Designing a minibinder for a HotDog ACOT-type domain-containing protein

The target is a HotDog ACOT-type domain-containing protein, with this sequence: MLDFKPVEYSQTTLTELMIPSYSNFGGKIHGGIILSLMDKVAYVCAAKHSDGYCITASIDVVDFLAPVEVGELVSLMASVNYVGNTSMIIGIKVVSENLKTHTIKHTNTSYFTMVAIGDNHKPKQVPGLILKSEEDVRRFAQGLNRKNLKSEYKRNEASLKENYNNENCLITLKNERCKVAVATD

The starting binder has this sequence: DDDDDDDLENVKKTLEMYAKYVKEIEERGITNEDELEKFEEEMKAKVSPDLHFQLYQSFRLLRFYLQEQQ

Predicted starting complex, target first:
Amino acid sequence: MLDFKPVEYSQTTLTELMIPSYSNFGGKIHGGIILSLMDKVAYVCAAKHSDGYCITASIDVVDFLAPVEVGELVSLMASVNYVGNTSMIIGIKVVSENLKTHTIKHTNTSYFTMVAIGDNHKPKQVPGLILKSEEDVRRFAQGLNRKNLKSEYKRNEASLKENYNNENCLITLKNERCKVAVATD
Amino acid sequence: DDDDDDDLENVKKTLEMYAKYVKEIEERGITNEDELEKFEEEMKAKVSPDLHFQLYQSFRLLRFYLQEQQ
Repeated sequence: MLDFKPVEYSQTTLTELMIPSYSNFGGKIHGGIILSLMDKVAYVCAAKHSDGYCITASIDVVDFLAPVEVGELVSLMASVNYVGNTSMIIGIKVVSENLKTHTIKHTNTSYFTMVAIGDNHKPKQVPGLILKSEEDVRRFAQGLNRKNLKSEYKRNEASLKENYNNENCLITLKNERCKVAVATD
Repeated sequence: DDDDDDDLENVKKTLEMYAKYVKEIEERGITNEDELEKFEEEMKAKVSPDLHFQLYQSFRLLRFYLQEQQ
């Protein structure tokens, strides 16, 4: 039988200085650097919870609320919000600190779905989650809600694809900012 | 069940790429990070952009594999 683990057991913070080689034009840190760091902290958090190796299956919602600049100190705080059978939703809050002014800004919050991998190189079951605070309960409930909405979204997308035709598409796009240049009969 | 089928399919693709690349790095005699980075860039140029996330994940696995061989 698999044990249950509290949220705090696997909570992980990664902190890194934003150096010039991470930047694009204008001294702003490339979003790909932040995404790579988020993937790293999500892995550590998930590996702690599952006692094993983990693979990122998908990334849900990556909103960049504020730019990150060279010289700032970035902290990426990861927590297991929800567990399925072999999967975990890792919530990551990213903040950036200006070291001269000591101001801190919330740059984004993102959700990584991680899958635990067994020694046979197949998904393995993960421990359950012990919810000790109102925040833990809220995050788990939000994770469950996201799962249910994803299922509903997939059903809607399948229905739209099944009922697609060029005439319906052209009507739907009538007032959109596009020109349809695909040949039609 | 409690896991998303699309997520499991993405993981399956990553593991399939990993298995294929383990075989190829053994055939090429790739043993260090510099050689692996060159191999990764080569594969990145050949693989559809739609699979670049799985490619990245498979090379994370390859790095663990090489570390265990040392």

Nothing here is tested at the bench: all structures and effects on binding are a model's predictions.

1. The starting design is the first incumbent, the design to beat. What does F53Y, in the binder's third helix, do? Prediction: Predicted affinity is about unchanged, and the incumbent stays. Like Phe53, the tyrosine packs against target Thr56, and it adds hydrogen bonds to that residue and target Asp39. Binder Gln57 also gains a hydrogen bond to Thr56. The new bonds may only repay the cost of taking polar groups out of water.

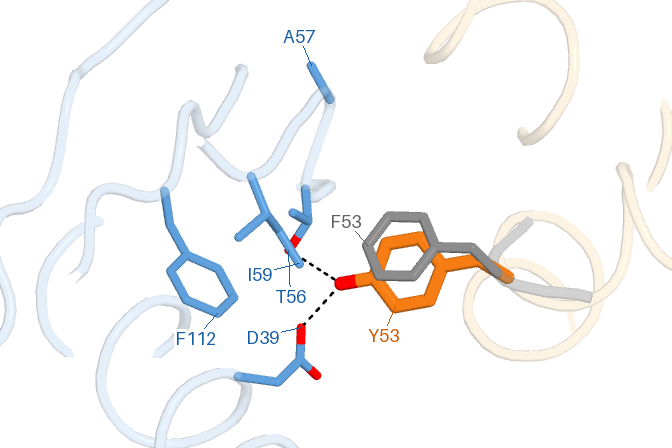
F53Y near target Asp39, Thr56 and Ile59, with the old side chain in gray, the new one in orange and target residues in blue. In every panel, a dashed line is a polar contact in that particular model; a bond that most other predictions lack is treated as absent in the text.

2. How does Y18W, in the first helix, fare? Prediction: The variant is predicted to bind about as tightly as the incumbent and is set aside. Binder Tyr18 only grazes target His121, whereas the larger tryptophan rests against it. This extra contact with a target loop seems to be worth little.

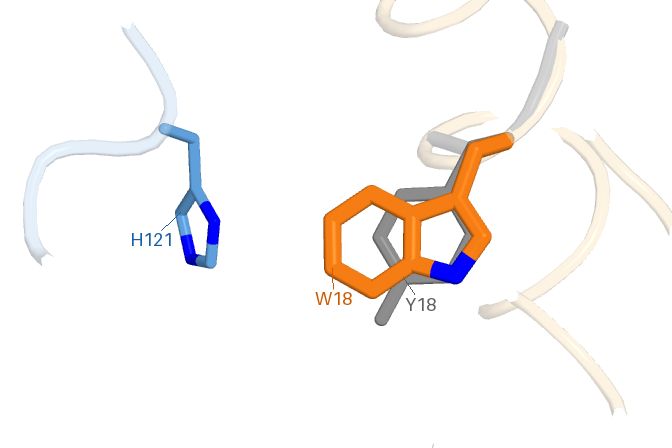
Y18W beside target His121.

3. What follows from D3R, in the binder's N-terminal loop? Prediction: Predicted affinity falls, so the incumbent stays. Binder Asp3 hydrogen-bonds to the backbone of target Asn85, Thr86 and Ser87, and to the latter two side chains. Arginine gives all this up and merely brushes target Lys147. A short carboxylate is well suited to accepting bonds from backbone amides and hydroxyls, a role that a long, positive side chain probably cannot fill.

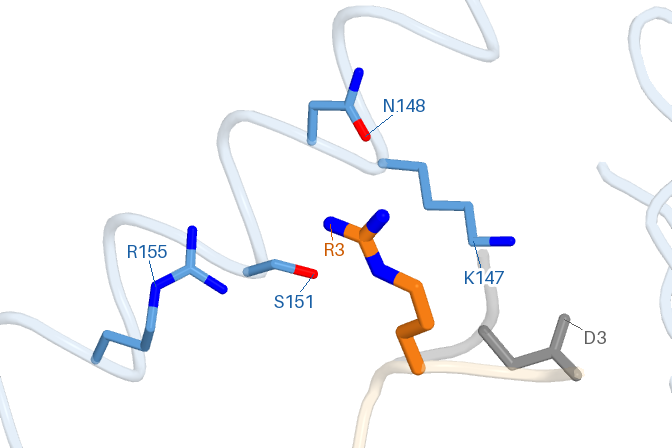
D3R with target Lys147, Asn148, Ser151 and Arg155, the old binder laid onto the new pose.

4. What about D4N, next door in the same loop? Prediction: The calculation has no clear preference, and Asp4 is retained. The binder's aspartate lies against target Lys150 and forms a salt bridge with Lys154. Neutral asparagine instead hydrogen-bonds to target Ser151. The new bond may compensate, or the salt bridge may contribute little to begin with.

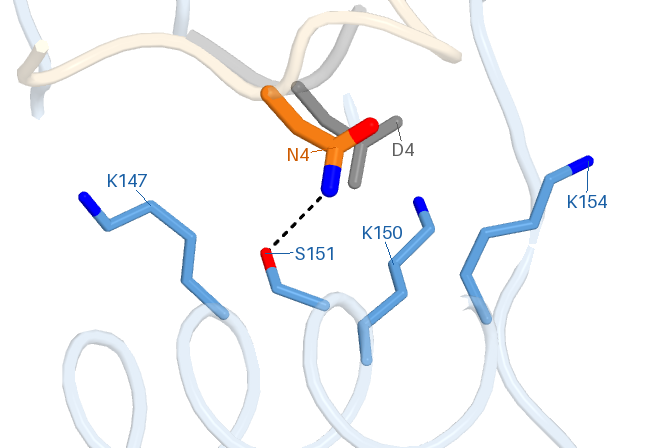
D4N with target Lys147, Lys150, Ser151 and Lys154.

5. How does Y18A, in the first helix, compare with the incumbent? Prediction: Predicted binding holds about steady, and the substitution is not adopted. Alanine loses the tyrosine's faint touch on target His121. Elsewhere, binder Leu61 leaves target Ile55 and binder Phe64 leaves target Tyr43. Since both enlarging and trimming residue 18 make little difference, it appears to be peripheral to binding.

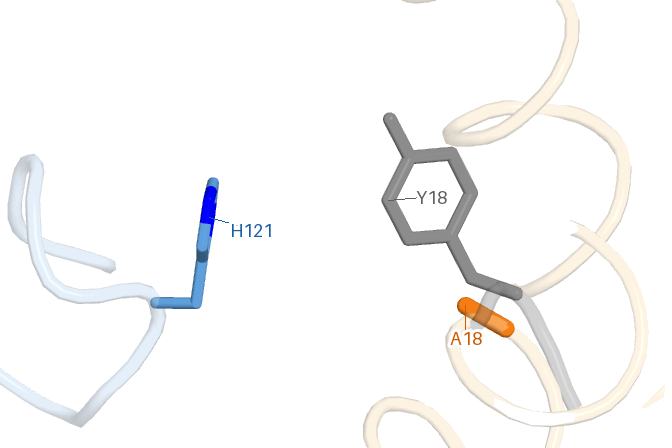
Y18A with target His121.

6. What is the effect of L15Q, also in the first helix? Prediction: The variant is neither a better nor a poorer predicted binder, so Leu15 stays. The leucine packs against target Ile55 and Ile117. Glutamine keeps the Ile55 contact and hydrogen-bonds to the backbone of target His121. Binder Leu8 picks up target Val115 and Pro123, while binder Gln57 loses its bond to the target's Thr56 backbone. Glutamine's methylene groups seem able to stand in for part of the leucine.

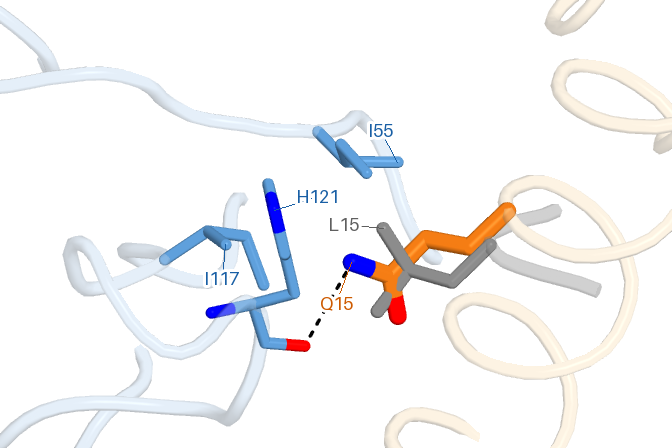
L15Q with target Ile55, Ile117 and His121.

7. And L15N, at the same position? Prediction: This substitution is predicted to impair binding and is dropped. Like glutamine, asparagine bonds to the backbone of target His121, but it packs on neither Ile55 nor Ile117. The comparison suggests that residue 15 needs enough length and nonpolar surface to cover Ile55, and that the hydrogen bond alone is no replacement.

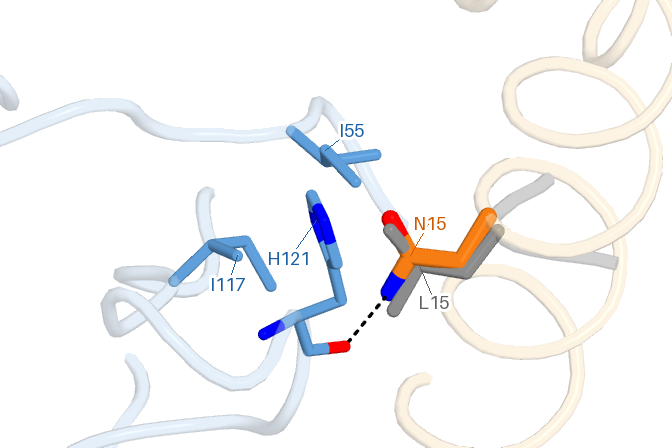
L15N with target Ile55, Ile117 and His121.

8. How does the third helix respond to F53L? Prediction: Predicted affinity rises sharply, and this variant becomes the incumbent. Leucine packs on target Thr56 just as phenylalanine does, so its own contacts do not explain the gain. Elsewhere, binder Asn10 now packs on target Ala57, binder Tyr56 meets target Asp39, and binder Gln57 gains a hydrogen bond to target Thr56, although binder Leu61 leaves target Ile55. A side chain smaller than either aromatic ring may let the helices settle better against the target.

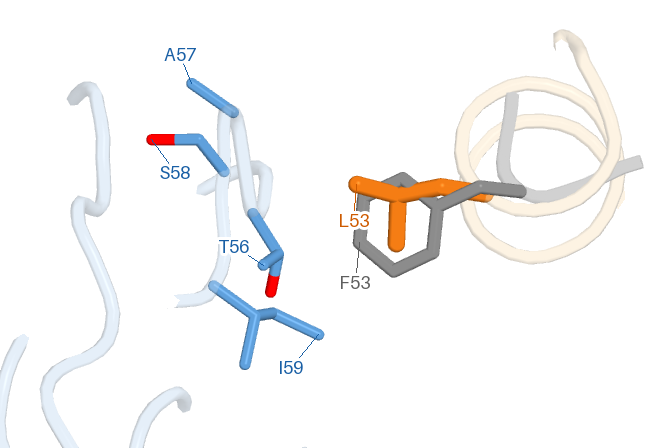
F53L with target Thr56, Ala57, Ser58 and Ile59.

9. With Leu53 in place, what does Q57N do, one helical turn along? Prediction: The variant is a much poorer predicted binder and is discarded. Binder Gln57 hydrogen-bonds to the side chains of target Asp39 and Thr56. Asparagine loses those bonds, though it still packs on Ile55 and Thr56 and bonds to the Thr56 backbone. Binder Val11 also loses target Ala57, and binder Leu61 loses target Tyr53. The amide is the same but sits one methylene closer to the helix, so reach is the likely problem.

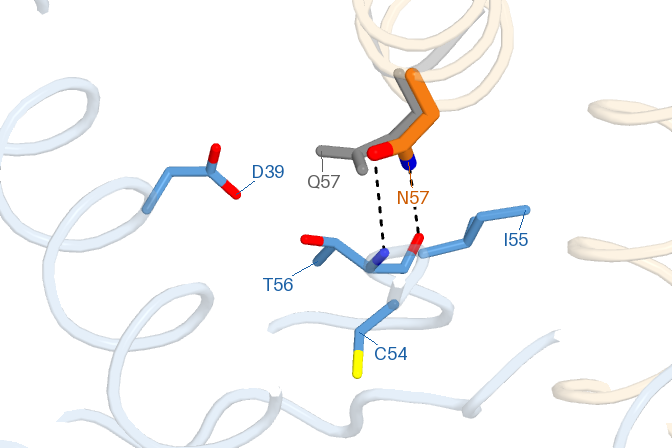
Q57N with target Asp39, Cys54, Ile55 and Thr56.

10. What comes of R60L, further along the third helix? Prediction: It is strongly disfavored by the calculation, and Arg60 stays. The binder's arginine forms a salt bridge with target Asp39 and packs against target Tyr43. Leucine makes only glancing contact with target Asp39 and Tyr53, and binder Tyr56 loses its packing on Asp39. A short hydrocarbon presumably leaves that carboxylate without the charged partner it needs.

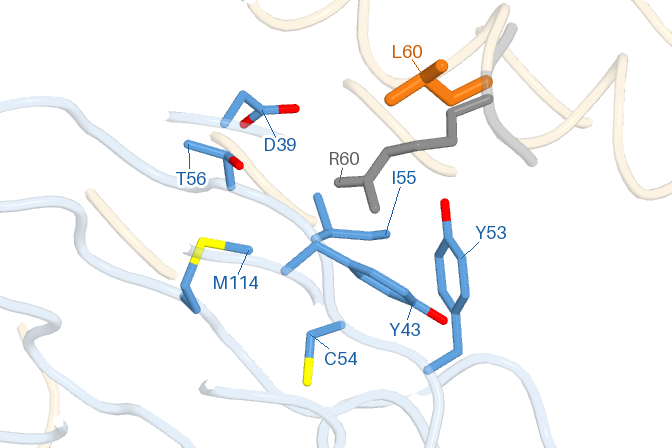
R60L with target Asp39, Tyr43, Tyr53 and Cys54.

11. Does N32T, in a loop between binder helices, change anything? Prediction: Predicted affinity stays about level, and the incumbent is kept. Neither asparagine nor threonine makes lasting contact with the target. Exchanging small polar residues away from the interface would be expected to matter little, provided the fold holds.

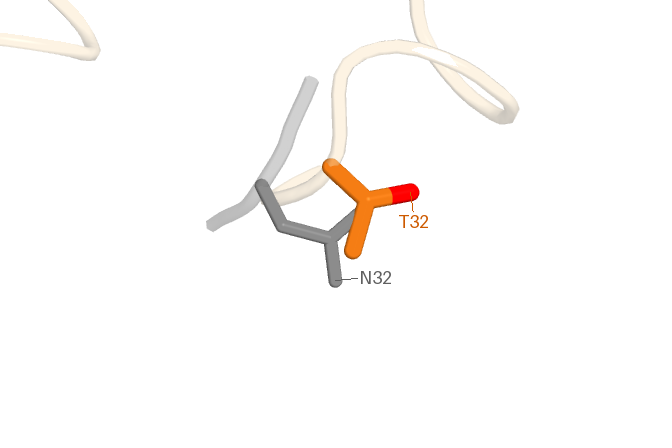
N32T, with no target residue close enough to be drawn.

12. How does R60I compare with the incumbent? Prediction: The variant is predicted to bind more weakly and is not kept. Isoleucine, like leucine, gives up the salt bridge to target Asp39 and the packing on Tyr43, only skimming Asp39 and Tyr53. Binder Leu53 also loses target Thr56, and binder Asp2 loses target Asn85. The contacts do not show why the penalty is milder than for leucine, but both results point to a need for arginine's charge and length.

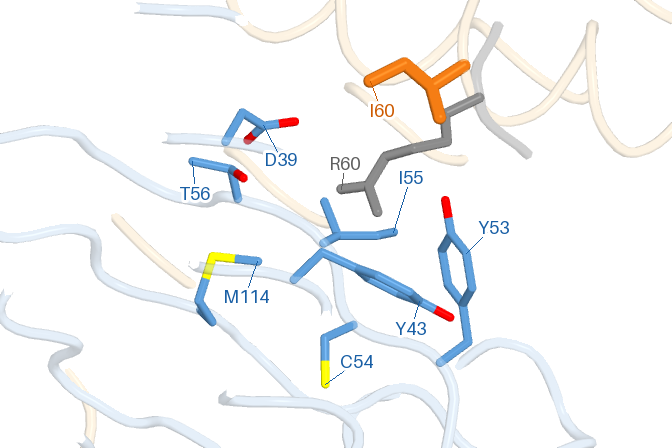
R60I with target Asp39, Tyr43, Tyr53 and Cys54.

13. What does L61R do at the neighboring position? Prediction: It is predicted to improve binding, and the variant, carrying both F53L and L61R, becomes the incumbent. Binder Leu61 packs on target Tyr53. Arginine preserves that packing and adds hydrogen bonds, from its backbone to Tyr53 and from its side chain to target His121. It probably suits this site because its hydrocarbon stem can do the leucine's job while its polar tip reaches a further partner.

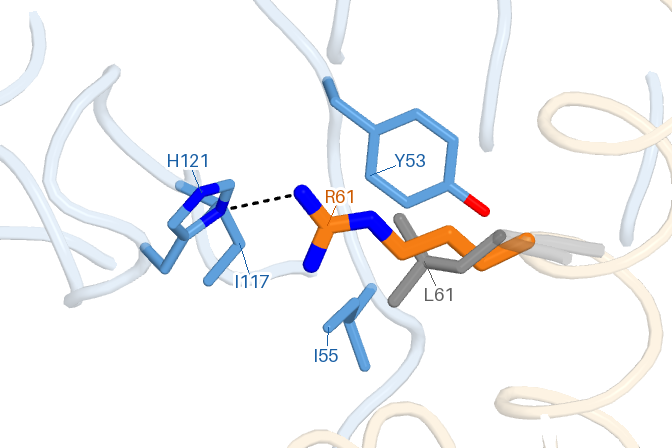
L61R with target Tyr53, Ile55, Ile117 and His121.

14. What happens when D4N is made in this new incumbent? Prediction: Once again the calculation is indifferent, and Asp4 remains. Here the binder's aspartate forms salt bridges with target Lys150 and Lys154, whereas asparagine just brushes Lys150 and Ser151. No steady hydrogen bond compensates this time, which suggests that these salt bridges add little, perhaps because water competes for the flexible lysines.

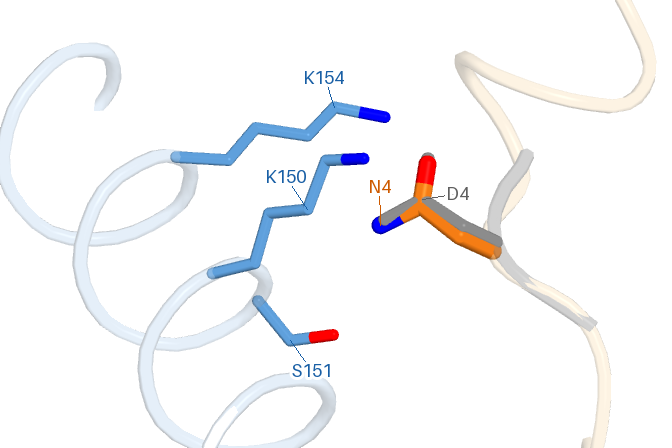
D4N with target Lys150, Ser151 and Lys154.

15. Back in the first helix, how does L15A fare? Prediction: The variant is a poorer predicted binder, so the incumbent stands. Binder Leu15 packs against target Ile55, while alanine no longer does and scarcely meets target His121. Alanine is comfortable in a helix, so the lost packing is the likelier cause, as with asparagine.

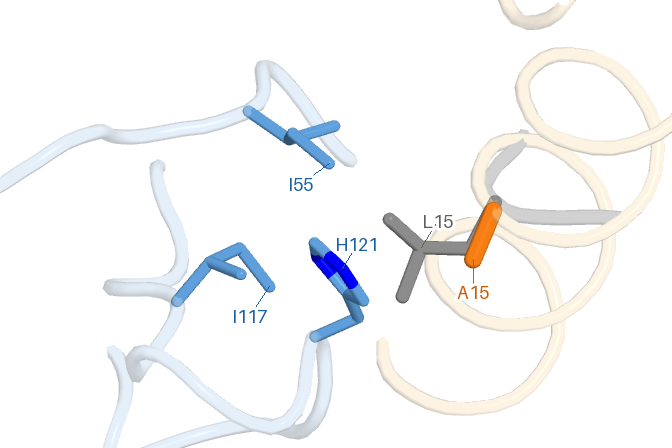
L15A with target Ile55, Ile117 and His121.

16. What results from V11Y, one turn earlier in that helix? Prediction: Predicted affinity falls steeply, and the substitution is rejected. Binder Val11 nestles against Ile55, Ala57 and Val115 on the target's strands. With tyrosine, the model finds no reliable placement for the binder, so new contacts cannot be described. A plausible reading is that the ring is too large for a hydrophobic spot that valine already fills.

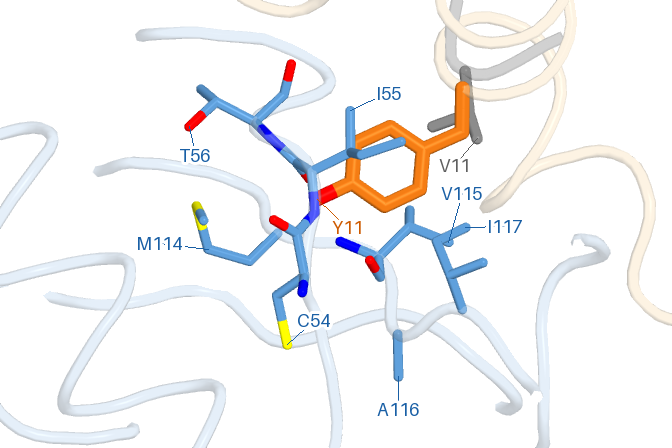
V11Y with target Ile55, Thr56, Val115 and Ile117, the variant laid onto the earlier design's pose.

17. What does L15G do? Prediction: Predicted binding weakens, and Leu15 is retained. Glycine loses the packing on target Ile55 and lies only loosely near His121. Binder Val11 also loses target Ala57, though binder Arg61 gains packing on His121. Glycine may loosen the helix as well, but the simplest inference covers every substitution at this position: only the one that keeps contact with Ile55 holds its predicted affinity.

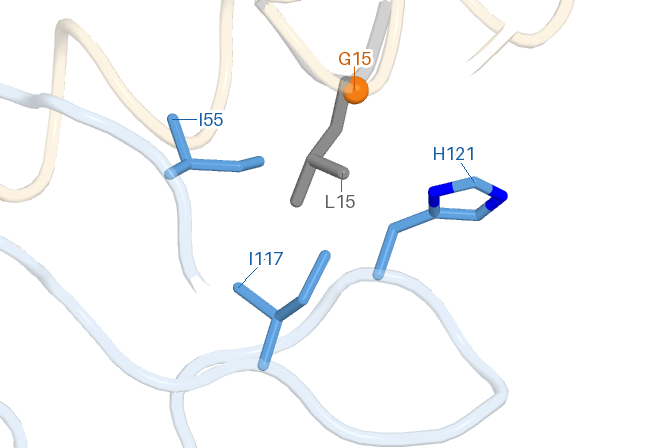
L15G with target Ile55, Ile117 and His121.

The best design overall carries F53L and L61R. It is a far better predicted binder than the starting design, and its interface is modelled with confidence. Its sequence is: DDDDDDDLENVKKTLEMYAKYVKEIEERGITNEDELEKFEEEMKAKVSPDLHLQLYQSFRRLRFYLQEQQ

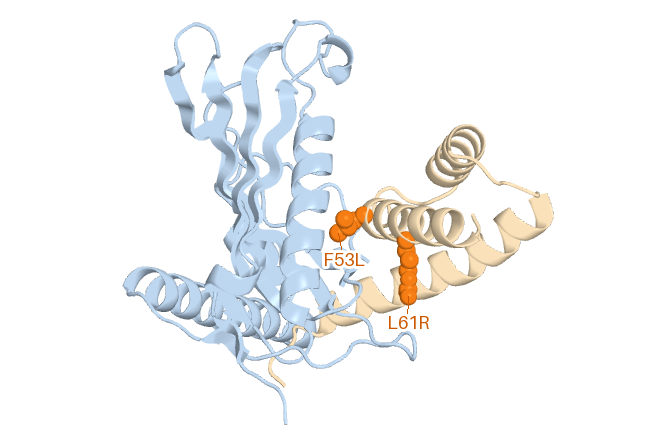
The whole final complex, with the target in pale blue, the binder in pale orange and the side chains changed by F53L and L61R as orange spheres.

What does this target want from a binder? The predictions favor compact hydrophobic packing on its strands around Ile55. From the binder's first helix, that means a small nonpolar residue such as Val11, together with a side chain at position 15 long enough to cover Ile55, either leucine or glutamine. From the third helix, it means leucine rather than an aromatic ring at position 53, against target Thr56.

Beside this patch, the predictions favor long polar side chains: binder Gln57 to bridge target Asp39 and Thr56, Arg60 to pair with Asp39 and lie against Tyr43, and Arg61 to span target Tyr53 and His121. At the binder's N-terminus, they favor Asp3 as a hydrogen-bond acceptor for target Asn85, Thr86 and Ser87. Binder positions 4, 18 and 32 tolerate the substitutions tried but gain nothing from them. The changes to avoid, by these predictions, are arginine at position 3, a bulky ring at 11, short side chains at 15 or 57, and a hydrophobic replacement for Arg60.